# Minibinder variants against mitochondrial genome maintenance exonuclease 1

The target is mitochondrial genome maintenance exonuclease 1 from Penaeus.

Target sequence: MPLPNRIALEKWKAKMIKELGEEGFNKYRQELLDRGKLLHGCIQSELSGMTLSSDQTQAVSGFWTSVRHVIPNVSEVQVLESRIIHPYLYYQGAVDCVGSYKGMPILIEWKTSGKPKLSVKSMFDDPLQVVAYLGALNFDGNYRLRQPIESAMLVVAYDTGLPAHIHILSKGDCEHYWRMWCTRLSQFWTQLAANPS

Starting binder sequence: MKYPIFGIALDREKNILTFSVNLNKGTKEEKEAFKELYKVHRKNQPDAIESEEEFIEKDGKDNILKVRFKLR

Predicted structure:
Amino acid sequence: MPLPNRIALEKWKAKMIKELGEEGFNKYRQELLDRGKLLHGCIQSELSGMTLSSDQTQAVSGFWTSVRHVIPNVSEVQVLESRIIHPYLYYQGAVDCVGSYKGMPILIEWKTSGKPKLSVKSMFDDPLQVVAYLGALNFDGNYRLRQPIESAMLVVAYDTGLPAHIHILSKGDCEHYWRMWCTRLSQFWTQLAANPS
Amino acid sequence: MKYPIFGIALDREKNILTFSVNLNKGTKEEKEAFKELYKVHRKNQPDAIESEEEFIEKDGKDNILKVRFKLR
Repeated sequence: MPLPNRIALEKWKAKMIKELGEEGFNKYRQELLDRGKLLHGCIQSELSGMTLSSDQTQAVSGFWTSVRHVIPNVSEVQVLESRIIHPYLYYQGAVDCVGSYKGMPILIEWKTSGKPKLSVKSMFDDPLQVVAYLGALNFDGNYRLRQPIESAMLVVAYDTGLPAHIHILSKGDCEHYWRMWCTRLSQFWTQLAANPS
Repeated sequence: MKYPIFGIALDREKNILTFSVNLNKGTKEEKEAFKELYKVHRKNQPDAIESEEEFIEKDGKDNILKVRFKLR
């Protein structure tokens, strides 16, 4: 059954392809991907104590201004831009940052958006993804974290320089998205078992 | 860590992996997901499992269905 946000995404893609051509749309998508990667790279360098060039920050200047109030509050970084695996539920992903935000141990996910995201619900599957990674974080044998990580946050950066919105997921949010994730994961395994090779 | 309705926990000192679902608060879909997910572990790593037990534990008014794997 298609989700409403998937239908809206497909309509948007079709409109963009009509306006730009397929090759033009692919270039537009690659540029959006590249700017997102540049922002993550800048954040990673800053949190690692490396010097950023003016060229690097100019390429993402609005986004960089947008996260300016968040970055100084991140400390005690234990993981950056690294693979995460849940060895007992058999899924994987990549975590952006595990550290402390204003002294709270937390998993942080950086997102970019052209529109303000004023609630966690407006972020579609982003909270699902981050909670799946939070759920795996304490089980992945590749990490010996100083303490269990039980909190997650989504930081939404804006190209206009609007101060990034910070969404710290409540226990209720985490429980809700974990249940959704496990249901989808079960559906995946059920479908895979129904189509053996 | 555990979530009150659907959870997975690892006791590293005893090597016990526990899957749990709240029978009172879990939906039908979530209870079926519980069954499929612990079976995937059993299928994928049978040699890593020393023993397995299934039981119901009380948590206040709630009945929590658990499947516990003793790992080698």

All structures and outcomes here are computed predictions, and none is confirmed by experiment.

## Step 1: N44R

What happens when arginine replaces Asn44 in the binder's first helix?

The variant ranks better than the start and becomes the current lead. Asn44 rests against target Tyr90, whereas Arg44 reaches both Tyr90 and Trp189, its longer side chain plausibly covering more of this aromatic patch. Binder Phe6 also gains packing against target Trp178.

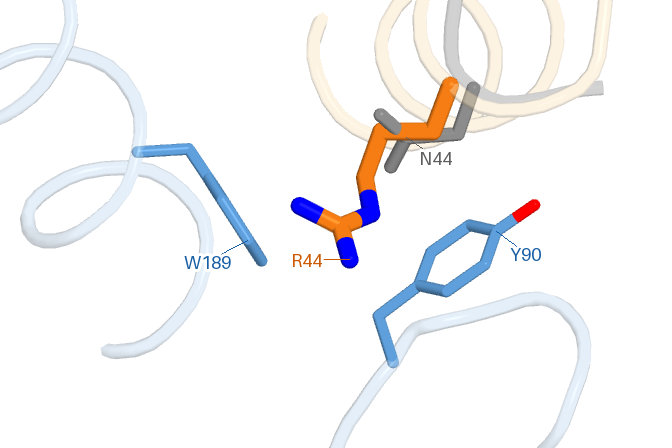
N44R is shown with the old side chain in gray, the new one in orange, and target Tyr90 and Trp189 in blue. These views use one predicted model apiece and draw its polar contacts as dashes; the text counts only contacts that most of the models share.

## Step 2: F19S

How does the binder fare with serine in place of Phe19, in its second strand?

Predicted binding is far weaker, so phenylalanine stays. Its ring lies against target Leu89, while the serine variant cannot be placed reliably on the target. A small polar group probably leaves a gap in the hydrophobic packing, either at the interface or within the binder.

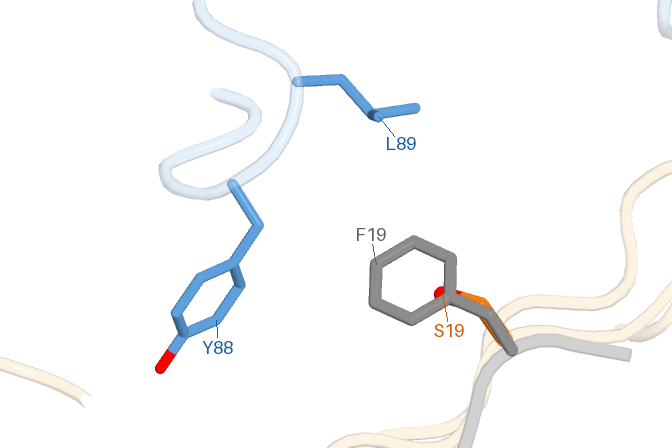
F19S is shown with target Tyr88 and Leu89.

## Step 3: F6L

What does exchanging Phe6 for leucine do in the binder's first strand?

It is predicted to improve binding, making N44R+F6L the current lead. Phe6 touches target Trp178, Arg179 and Cys182; Leu6 keeps the last two contacts and makes a backbone hydrogen bond to Trp178. Binder Met1 loses contact with target Leu134. Leucine may simply fit more easily, since the starting design makes that hydrogen bond too.

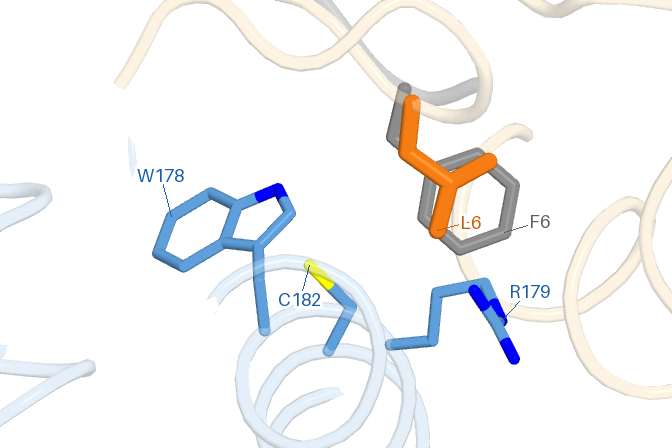
F6L appears beside target Trp178, Arg179 and Cys182.

## Step 4: P4I

Pro4 sits in the binder's N-terminal loop. How does isoleucine compare?

It ranks worse and is set aside. Proline contacts target Glu175, but isoleucine finds no lasting partner and the binder shifts. Binder Ile5 and Leu6 both lose target Arg179, and Leu6 trades packing on Cys182 for Trp178. Proline's rigid ring may help position these neighbors.

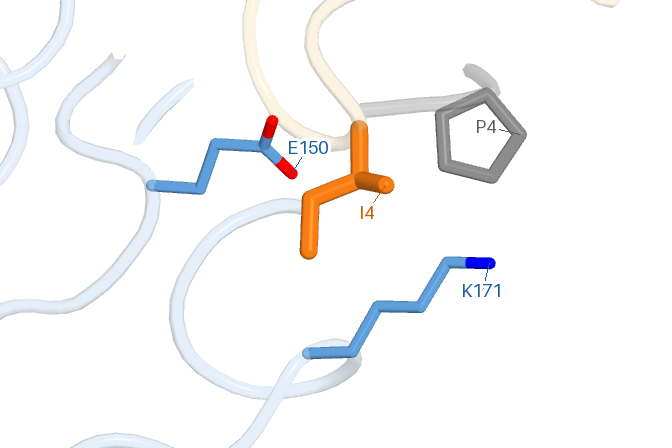
P4I is drawn with target Glu150 and Lys171, the old binder superimposed on the new pose.

## Step 5: L17M

What follows when Leu17, in the binder's second strand, becomes methionine?

The design ranks far worse, and the current lead stands. Leucine sits against target Tyr88, but with methionine no dependable binding arrangement emerges. Both are hydrophobic, which suggests that leucine's compact, branched shape matters.

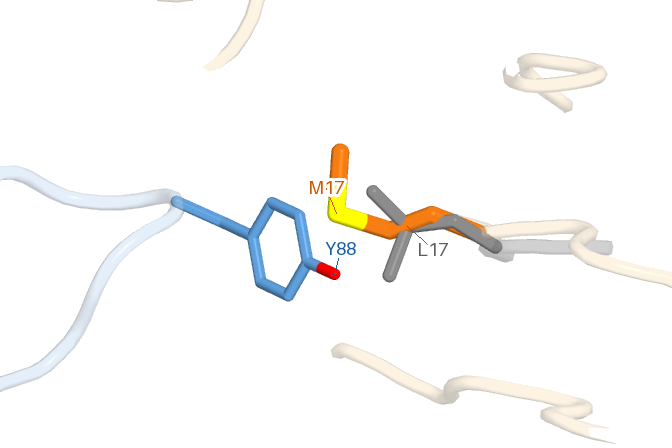
L17M is shown with target Tyr88.

## Step 6: L17F

How does an aromatic phenylalanine do in place of binder Leu17?

It is predicted to impair binding greatly and is not kept. Phe17 retains target Tyr88 and adds Phe139, and binder Ile8 picks up target His86. However, binder Ala33 and Phe34 lose their contacts with target Thr183 and Cys182, respectively. The larger ring may gain its local contacts at the expense of how the binder's helix sits.

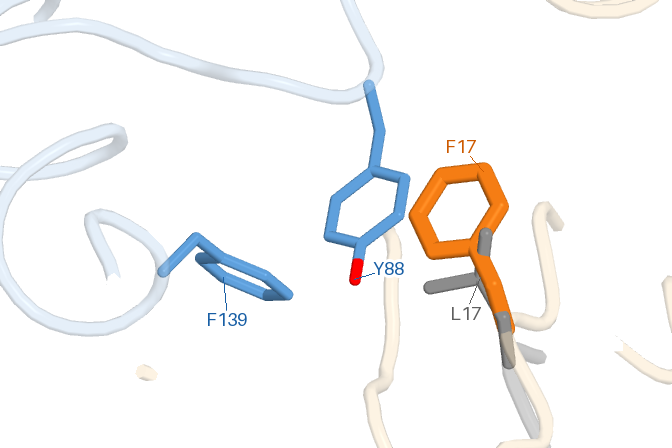
L17F appears with target Tyr88 and Phe139.

## Step 7: I8W

What is the effect of replacing Ile8, in the binder's first strand, with tryptophan?

Predicted binding becomes much weaker, so isoleucine remains. Ile8 nestles against target Leu89 and Phe139, whereas the tryptophan variant's placement is uncertain. The double ring is probably too bulky for this hydrophobic spot.

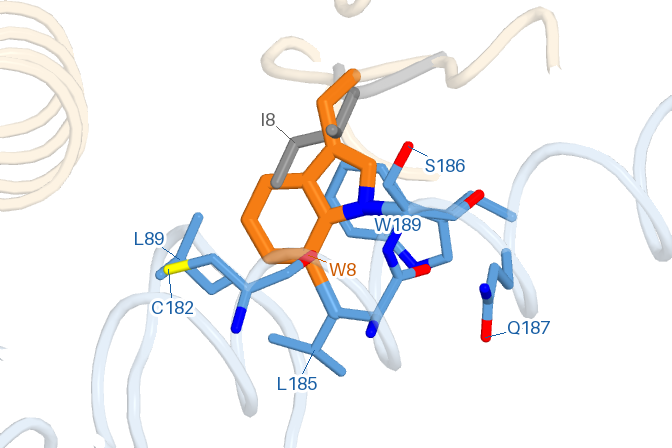
I8W is drawn with target residues including Leu89, Cys182, Leu185 and Trp189, the old binder overlaid on the new pose.

## Step 8: Y3F

What if Tyr3, in the binder's N-terminal loop, loses its hydroxyl to become phenylalanine?

Predicted binding is stronger, and the current lead is now N44R+F6L+Y3F. Tyr3 touches target Cys174 and Glu175. Phe3 keeps Cys174 and exchanges Glu175 for Val131, Gly135 and Trp178, a largely nonpolar patch where a hydroxyl would likely be costly to bury. Nearby, binder Met1 gains target Leu134 and Cys174, and binder Ile5 gains packing against target Glu175.

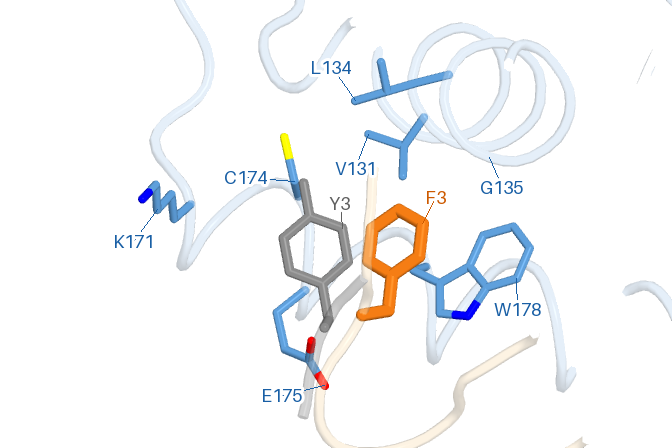
Y3F is shown among target Val131, Leu134, Gly135, Lys171, Cys174, Glu175 and Trp178.

## Step 9: K2E

How does reversing a charge in the same loop, from Lys2 to glutamate, affect the design?

The ranking is essentially unchanged, and the current lead keeps lysine. Neither side chain holds a consistent contact with the target, which probably explains why the charge matters so little.

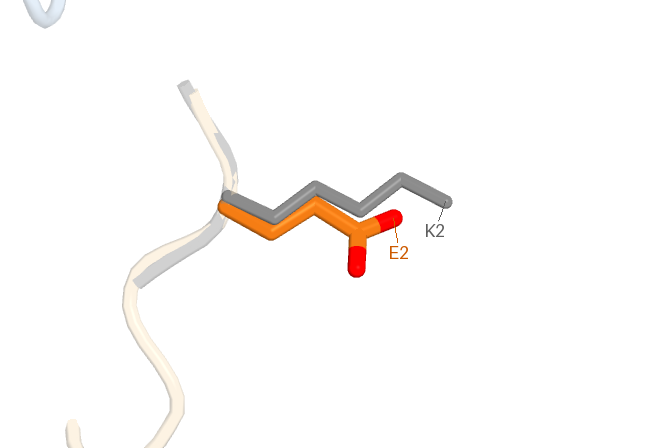
K2E is shown with no target residue near enough to draw.

## Step 10: H41L

What does leucine do in place of His41, in the binder's first helix?

This mutation ranks far worse and is dropped. Histidine lies against target Tyr88 and Tyr90 and hydrogen-bonds to Tyr90; the leucine variant has no trustworthy pose. Leucine offers neither a flat ring nor a side-chain hydrogen bond, and either loss could contribute.

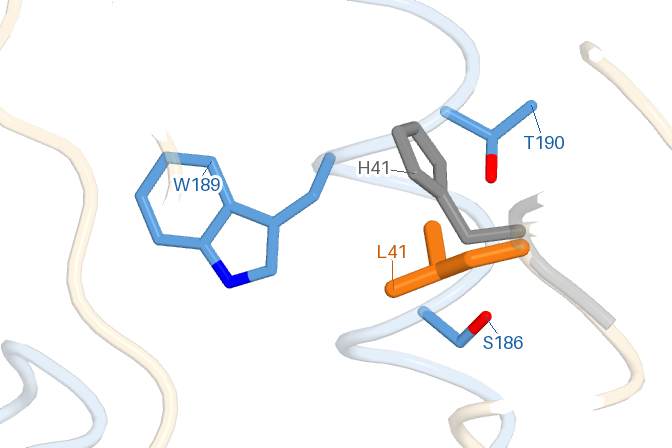
H41L appears with target Ser186, Trp189 and Thr190, the old binder superimposed on the new pose.

## Step 11: P4Y

How does the binder's N-terminal loop respond to tyrosine in place of Pro4?

Predicted binding is weaker, so proline stays. Its contact with target Glu175 disappears, and tyrosine forms no stable substitute. Binder Met1 loses target Cys174 and binder Ile5 loses Glu175 and Arg179, although binder Phe19 gains target Leu89. As with isoleucine, removing proline seems to loosen the surrounding loop.

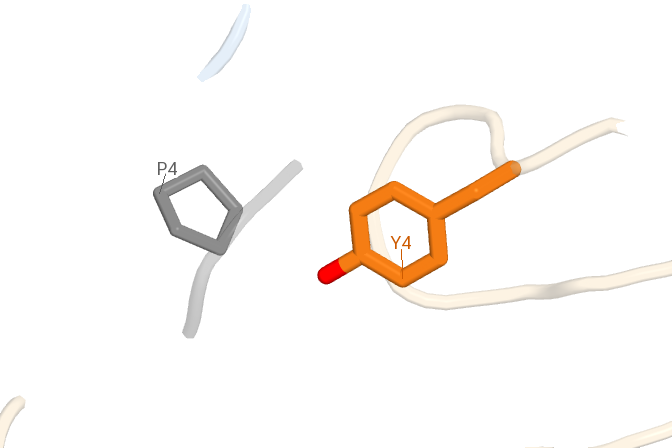
P4Y is shown with the old binder overlaid on the new pose and no target residue within drawing distance.

## Step 12: I5Y

What comes of changing the neighboring loop residue, Ile5, to tyrosine?

The variant ranks worse than the current lead and is discarded. Isoleucine touches target Glu175 and Arg179, tyrosine only Arg179. Binder Met1 loses target Glu150 and Cys174, and binder Phe3 swaps target Val131 for Glu175. The bulkier ring may displace the loop, and gains elsewhere, such as binder Glu36 meeting target Ser186, apparently do not compensate.

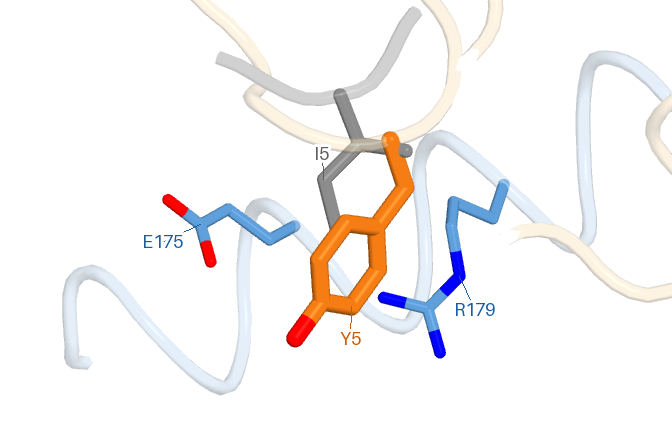
I5Y is drawn beside target Glu175 and Arg179.

## Step 13: L17Y

How does tyrosine compare with Leu17 in the binder's second strand?

It ranks far worse, leaving leucine in place. Tyr17 still meets target Tyr88, but binder His41 no longer does, while binder Phe3 and Phe19 gain target Glu175 and Leu89, respectively. As with phenylalanine, a ring here appears to disturb contacts made by the helix.

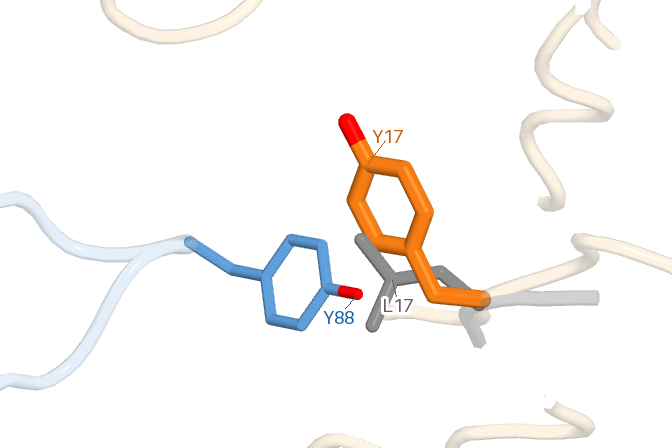
L17Y appears next to target Tyr88.

## Step 14: L17G

What happens when glycine removes the side chain of binder Leu17 altogether?

Predicted binding is far weaker, and the current lead is unchanged. Leucine's packing against target Tyr88 is no longer possible, and the binder has no well-defined position on the target. Glycine may both leave a cavity and destabilize the strand.

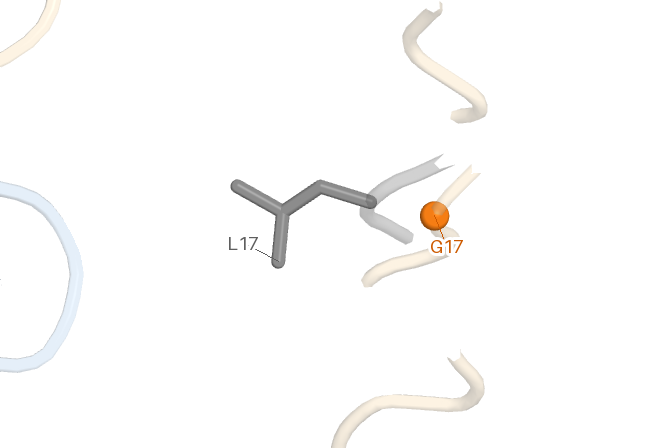
L17G is shown with the old binder superimposed on the new pose and no target residue close enough to include.

## Step 15: I5L

What results from swapping Ile5, in the binder's N-terminal loop, for its isomer leucine?

The mutation is predicted to impair binding and is not carried forward. Leu5 keeps target Arg179 and replaces packing against Glu175 with a backbone hydrogen bond. The same distant gains appear as with I5Y, but binder Phe3, Leu6 and Ala33 lose target Val131, Arg179 and Thr183, respectively. Isoleucine branches closer to the backbone than either replacement, which may help shape the loop.

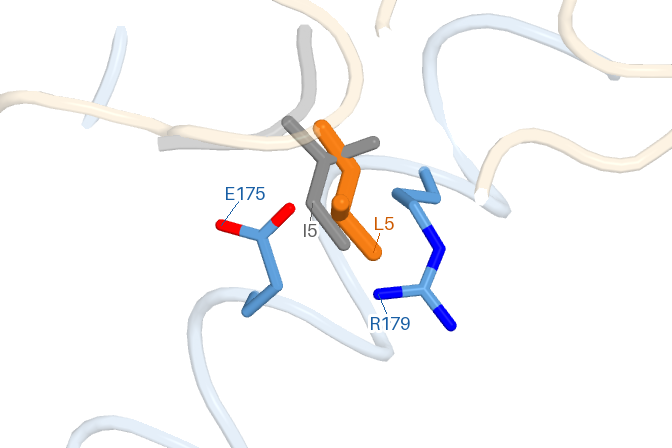
I5L is shown with target Glu175 and Arg179.

## The final design and what the target favors

The best design is Y3F+F6L+N44R, which ranks far better than the start and has a confidently predicted interface.

Final binder sequence: MKFPILGIALDREKNILTFSVNLNKGTKEEKEAFKELYKVHRKRQPDAIESEEEFIEKDGKDNILKVRFKLR

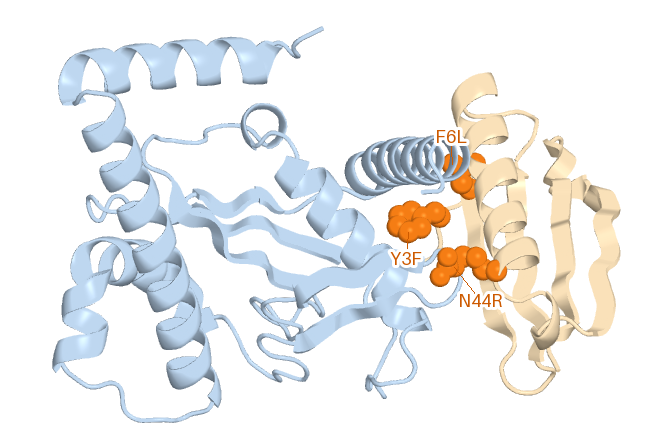
The final complex shows the target in pale blue and the binder in pale orange, with side chains that differ from the start as orange spheres.

At the binder's N-terminal end, the predictions favor closely fitted nonpolar residues. Phe3 supplies a ring without a hydroxyl for target Val131, Gly135, Cys174 and Trp178. Rigid Pro4, beta-branched Ile5 and aliphatic Leu6 follow the target helix along Glu175, Arg179 and Cys182. The charge at binder position 2 seems to matter little.

In the binder's strands, they favor medium-sized, branched Ile8 and Leu17 against the patch formed by target Tyr88, Leu89 and Phe139. Hydrophobic Phe19 is preferred to serine, though its own target contact comes and goes, so it may mainly support the fold.

In the binder's first helix, they favor the hydrogen-bonding ring of His41 against target Tyr88 and Tyr90, and the long Arg44 across Tyr90 and Trp189. Binder Leu37 adds packing around target Leu89 and Leu185, and binder Glu30 forms a salt bridge with target Arg179, although no step tests either.

The predictions most strongly disfavor tryptophan at binder position 8, serine at 19, leucine at 41 and every tested replacement for Leu17, whether smaller, more flexible or aromatic. They also disfavor the tested substitutions for Pro4 and Ile5, which cost neighboring residues some of their contacts.